Nanobody variants against the toxin FitB

The nanobody covers a mostly helical surface of FitB, a toxin from Neisseria gonorrhoeae, where leucines and prolines lie among charged and polar side chains. All structures and binding effects described here are predicted by computation, and none is measured at the bench.

Target sequence: MILLDTNVISEPLRPQPNERVVAWLDSLILEDVYLSAITVAELRLGVALLLNGKKKNVLHERLEQSILPLFAGRILPFDEPVAAIYAQIRSYAKTHGKEIAAADGYIAATAKQHSLTVATRDTGSFFAADVAVFNPWHD

Starting nanobody: QLQLVESGGGLVQAGGSMRLSCAASGSLFFYDVGWHRQAPGKQRELVAAIIIGKPKYDDSVKGRFTISRDNTKNTVYLQMNSLKVEDTAVYYCARWNDISGRPRFYWGQGTQVTVSS

Modelled complex:
Amino acid sequence: MILLDTNVISEPLRPQPNERVVAWLDSLILEDVYLSAITVAELRLGVALLLNGKKKNVLHERLEQSILPLFAGRILPFDEPVAAIYAQIRSYAKTHGKEIAAADGYIAATAKQHSLTVATRDTGSFFAADVAVFNPWHD
Amino acid sequence: QLQLVESGGGLVQAGGSMRLSCAASGSLFFYDVGWHRQAPGKQRELVAAIIIGKPKYDDSVKGRFTISRDNTKNTVYLQMNSLKVEDTAVYYCARWNDISGRPRFYWGQGTQVTVSS
Repeated sequence: MILLDTNVISEPLRPQPNERVVAWLDSLILEDVYLSAITVAELRLGVALLLNGKKKNVLHERLEQSILPLFAGRILPFDEPVAAIYAQIRSYAKTHGKEIAAADGYIAATAKQHSLTVATRDTGSFFAADVAVFNPWHD
Repeated sequence: QLQLVESGGGLVQAGGSMRLSCAASGSLFFYDVGWHRQAPGKQRELVAAIIIGKPKYDDSVKGRFTISRDNTKNTVYLQMNSLKVEDTAVYYCARWNDISGRPRFYWGQGTQVTVSS
């Protein structure tokens, strides 16, 4: 079961997406795929920061009307149990010289709580968090 | 490799009904999907699509055709009611993404629909 990071789920929305990543996403069974609420926040922020125009409107409608409804019931909250894991992950990483950014820590804690593999282009923080990770660009 | 396989076509009398299916070997979740048709000697034309989650129809089929999809089966359907001889064509399933205004289409091989009077 897989938790998609922002860079993976946004790849098909790019004008010229990486074909390997698209083929990998095409192979997934939707019921095995999850998002963190933090990833949803990052996607919404990314669209909100775009210049007003046709591109922003299309991406906003695609995200809100097409993509997010597909994950209904599989968008995982950052809640109190996950917060405890977050503290464990970030304190361990910091005391071992492997500082993890807050956003990656939230996603890693969510993955750990639910025993999910994180799919991401940027694997470093998740290795540091001792979370199973897969890079669809390379792996 | 993505494959789109249409089924459900055949011969039907005018006024009849038929349901087309398009099975995808991969995910359709991130894409616009739809049905185009091509009658002999004519250009391929859009019939019905799901664009950003919303059904769209050519004026010639509104009220008679219904597009739907089943995300758990990676399948798109076209329910065709009150069929007319003019609906005779090869029907193609397609997947595309039109963010840039220059859509990249993936096509099925097509299924023949023949409406007799």

Numbering runs sequentially along each chain, not by an antibody scheme. Each candidate mutates the template, the best nanobody so far. Residues belong to the nanobody unless marked as FitB's.

1. F30→L + N97→L alters CDR1 and CDR3 of the starting design, which has no reliable pose from which to read contacts. The pair is strongly favored by the calculation and becomes the template. L97 rests against FitB P12 and R62, while L30 only grazes those residues and FitB I67. Leucine plausibly suits the proline ring and the arginine's hydrocarbon stem better than asparagine does, though this candidate alone cannot separate the mutations.

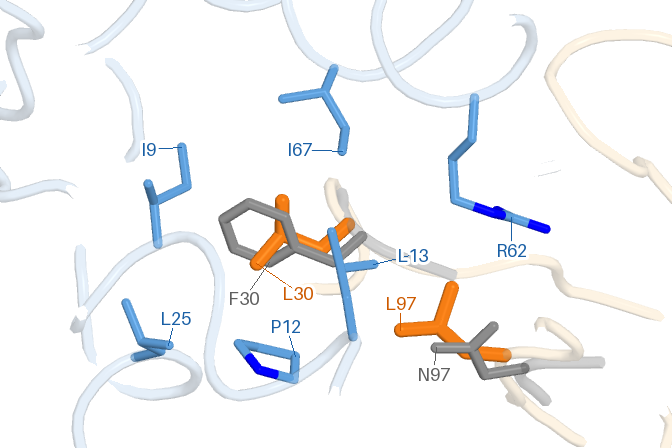
F30→L + N97→L near FitB P12, L25, R62 and I67, with old side chains gray, new ones orange and target residues blue. Here and below, any dashes link polar atoms that lie close in one sampled model; the description keeps to bonds found in a majority of the models.

2. S100→D puts a negative charge at a CDR3 position with no lasting target contact. Predicted binding is improved, and the mutation is kept. D100 also stays clear of the target, but R104 gains a hydrogen bond to the backbone of FitB P15, so the effect may be indirect, through the shape of the loop.

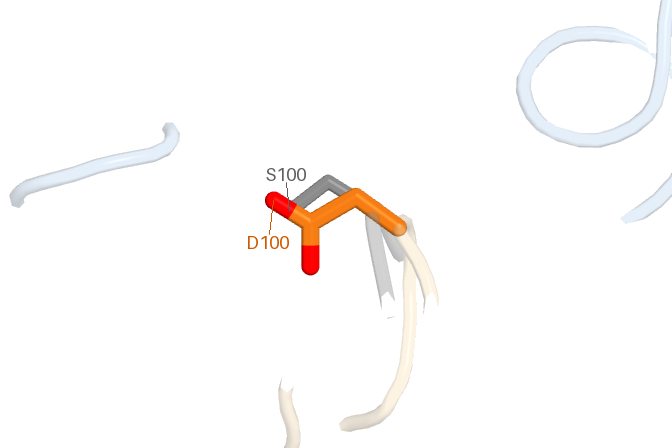
S100→D, with no FitB residue near enough to draw.

3. L30→F restores the starting residue in CDR1, where leucine brushes FitB P12, L25, R62 and I67. Predicted binding is essentially unchanged, and the template keeps leucine. F30 lies against FitB P12, S66, I67 and L70, and its backbone hydrogen-bonds to FitB R62 and S66. Perhaps offsetting this, S27 loses hydrogen bonds to the backbone of FitB D26 and L28. The tie suggests that N97→L supplies most of the first candidate's gain.

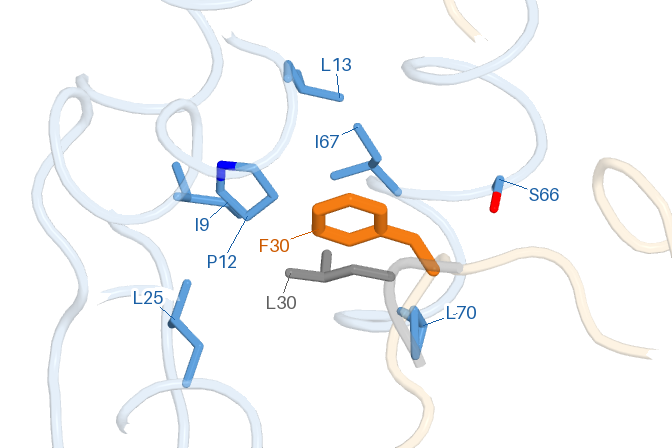
L30→F among FitB P12, S66, I67 and L70.

4. Y31→Q replaces a CDR1 tyrosine in light contact with FitB P12, V22 and D26. The candidate comes out far behind in the prediction. The nanobody can no longer be placed reliably, suggesting that the rigid phenolic side chain matters more than its faint contacts imply.

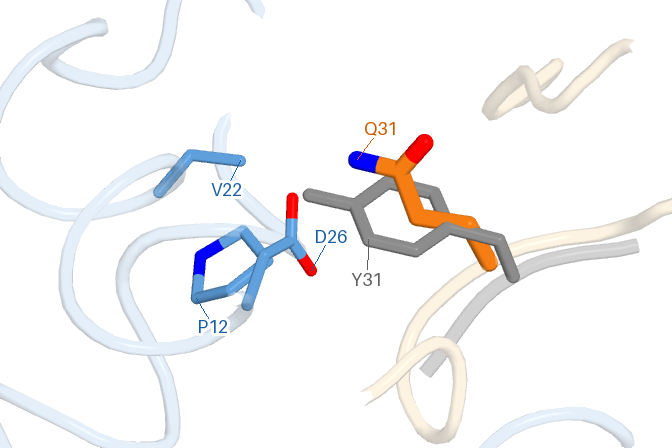
Y31→Q beside FitB P12, V22 and D26.

5. S27→T + L30→W enlarges both the serine that hydrogen-bonds to the backbone of FitB D26 and L28 and the leucine that skims the patch around FitB P12. This variant ranks lower. W30 reaches FitB L4, I9, L25 and F71. T27 keeps the backbone-to-backbone bond with FitB D26 but loses the serine's side-chain bonds, and R104 loses its bond to FitB P15. These losses may outweigh the added nonpolar contact, but neither mutation can be blamed alone.

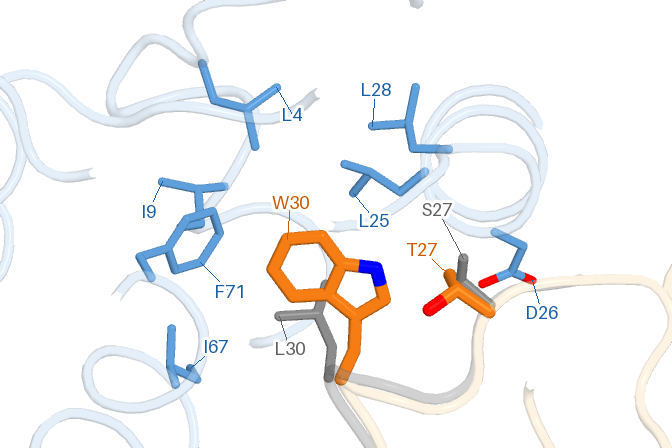
S27→T + L30→W with FitB L4, I9, L25, D26, L28 and F71.

6. D32→I exchanges the CDR1 aspartate, salt-bridged to FitB R62, for a hydrophobic residue. Predicted binding is sharply reduced. No dependable pose remains, probably because isoleucine cannot answer the charge of an arginine central to the site.

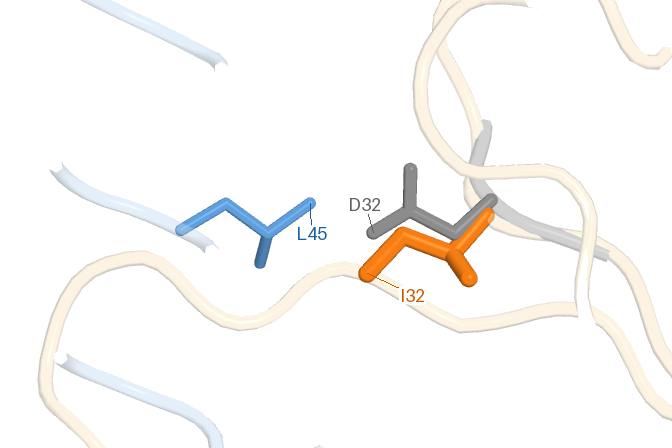
D32→I with FitB L45, the old nanobody superimposed on the new pose.

7. G26→H + I52→D changes a CDR1 glycine that just reaches FitB D26 and a CDR2 isoleucine lying against FitB E61 and R62. The pair is heavily disfavored by the calculation, which finds no trustworthy pose. Aspartate may be repelled by FitB E61, or histidine may strain the loop, and the effects cannot be separated.

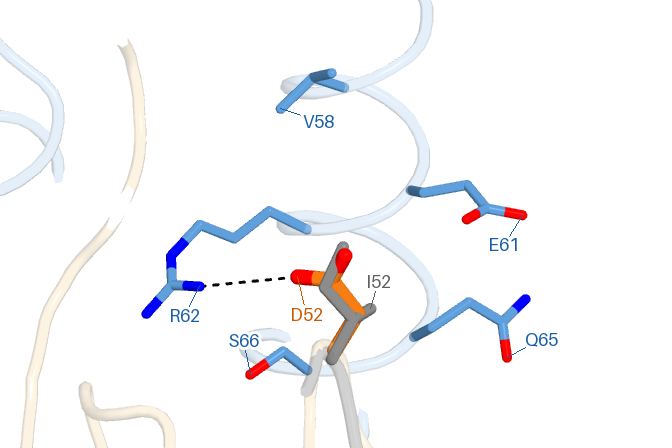
I52→D facing FitB V58, E61, R62, Q65 and S66.

8. G101→W adds a bulky ring where CDR3 makes no persistent target contact. It comes out behind in the prediction. W101 merely brushes FitB K54, and although L30 settles against FitB I67, R104 loses its bond to FitB P15. The tryptophan may disturb the loop while burying little surface in return.

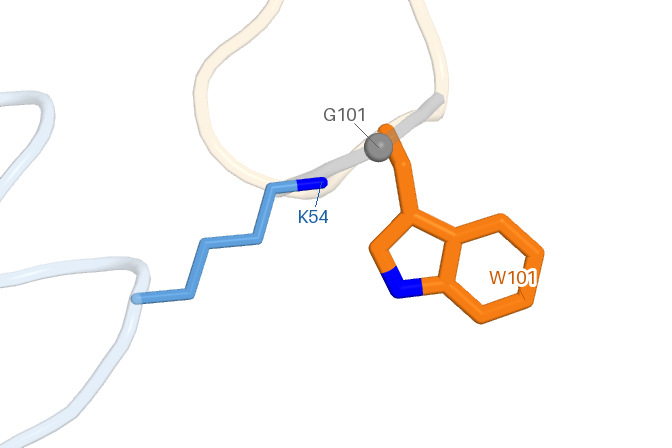
G101→W near FitB K54.

9. Y31→F removes only the hydroxyl from the tyrosine beside FitB P12, V22 and D26. The candidate ranks far lower. F31 sits against FitB V22, and R104 trades its bond to FitB P15 for a salt bridge with FitB E19, while S27 loses its side-chain bonds to the target backbone. A ring alone seems insufficient, and the hydroxyl may help align CDR1 beside FitB D26.

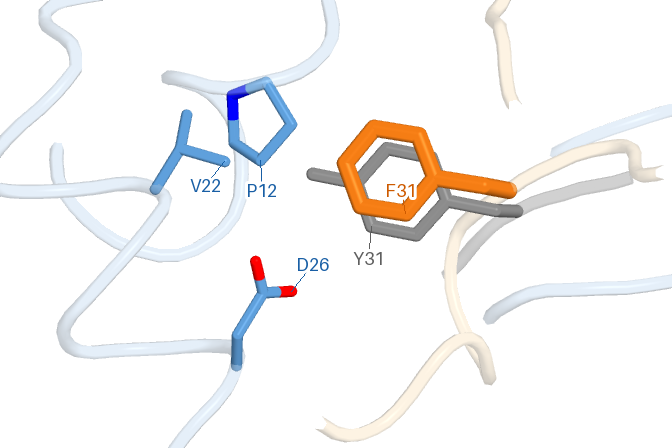
Y31→F with FitB P12, V22 and D26.

10. R104→M replaces the CDR3 arginine that hydrogen-bonds to FitB P15 and leans on FitB P17. The prediction is about level, so arginine stays. M104 makes no stable target contact, which suggests that the arginine's contacts are dispensable. Its hydrogen bond is therefore a doubtful explanation for candidates 2, 5, 8 and 9.

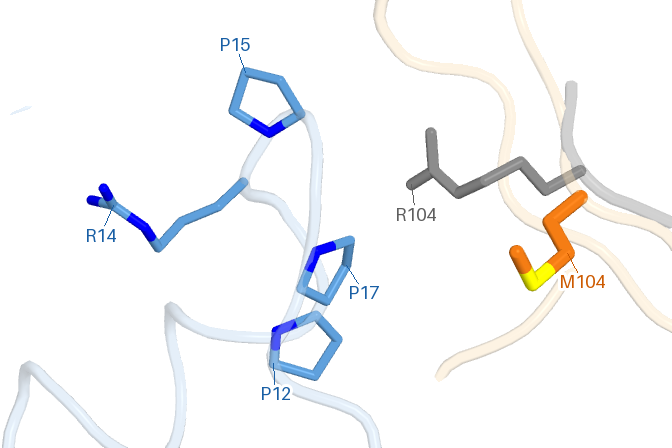
R104→M near FitB P12, R14, P15 and P17.

11. G53→A adds a methyl group to a CDR2 glycine that has no regular contact with FitB. It comes out ahead in the prediction and joins the template. A53 lightly touches FitB Q65 and S66, and it may fill a small gap or stiffen the loop.

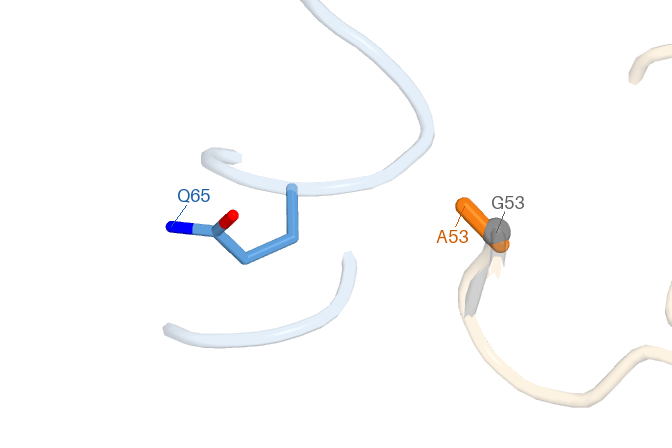
G53→A next to FitB Q65.

12. I52→T puts a smaller, more polar residue where isoleucine meets FitB E61 and R62. Predicted binding is reduced. T52 keeps both neighbors, K54 gains a salt bridge to FitB E61, and Y106 gains a hydrogen bond to FitB E19. These contacts do not explain the decline, though lost hydrophobic surface might.

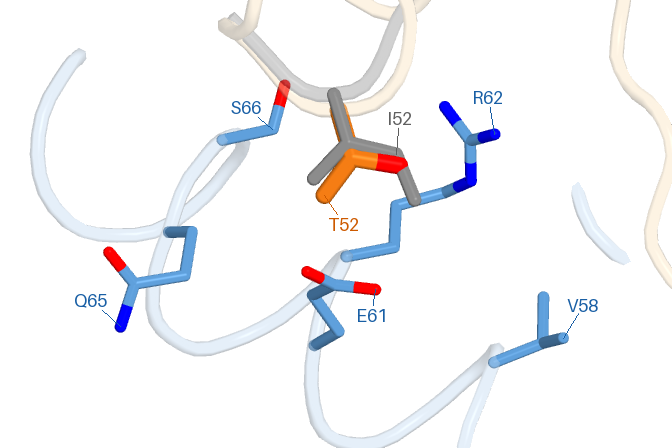
I52→T alongside FitB V58, E61, R62, Q65 and S66.

13. F29→V shrinks a CDR1 side chain nestled against FitB L30 and L70. The mutation is disfavored by the calculation. Valine retains only FitB L70, and S27 loses its bond to FitB L28. New polar contacts from Y31 and K54 apparently cannot make up for a ring that spans both leucines.

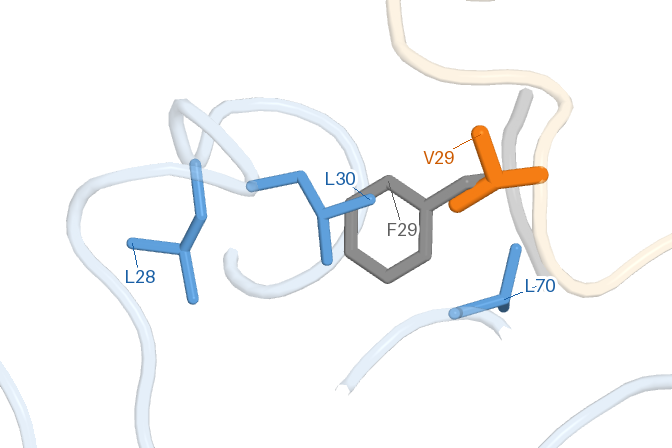
F29→V near FitB L28, L30 and L70.

14. Y31→R places a positive charge where tyrosine grazes FitB P12, V22 and D26. It ranks far below the template. R31 forms a salt bridge with FitB D26, but S27 loses its close fit against that residue and its bond to FitB L28. As with phenylalanine, a new contact seems to come at the cost of CDR1's alignment.

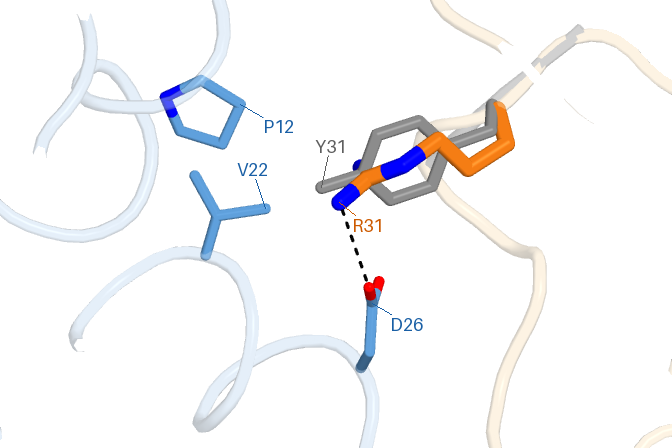
Y31→R beside FitB P12, V22 and D26.

The best design overall is candidate 11, carrying F30→L + G53→A + N97→L + S100→D. Its modelled interface is confident, and its predicted binding is greatly improved over the start.

Final nanobody: QLQLVESGGGLVQAGGSMRLSCAASGSLFLYDVGWHRQAPGKQRELVAAIIIAKPKYDDSVKGRFTISRDNTKNTVYLQMNSLKVEDTAVYYCARWLDIDGRPRFYWGQGTQVTVSS

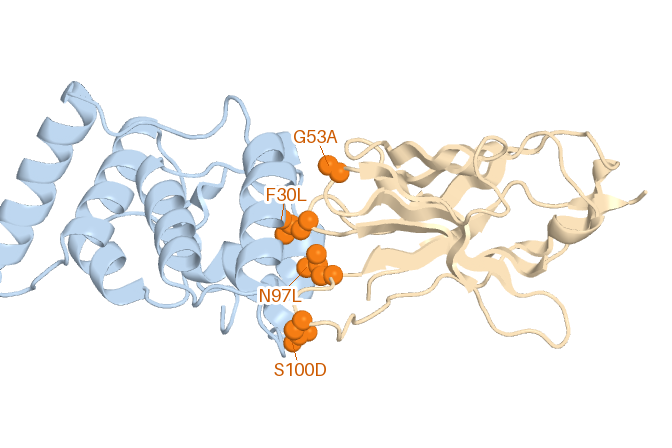
The final complex, with FitB pale blue, the nanobody pale orange and side chains that differ from the start as orange spheres.

The predictions favor a binder that pairs charges with FitB R62 and D26, through D32 and R95 respectively, and holds the backbone of FitB D26 and L28 through a small hydroxyl side chain at 27. Around these they favor hydrophobic residues: F29 against FitB L30 and L70, I52 against FitB E61 and R62, L97 against FitB P12 and R62, and I99 against FitB K55 and L59. Tyrosine is strongly preferred at 31 over glutamine, phenylalanine or arginine. A53 and D100 help with little or no direct contact, while position 30 accepts leucine or phenylalanine, and 104 arginine or methionine.

The calculations argue against removing the acid at 32, shrinking 29, making 52 polar or putting tryptophan at 101. Extra contacts bring no predicted gain in any candidate that loosens the hold of S27 on the target backbone.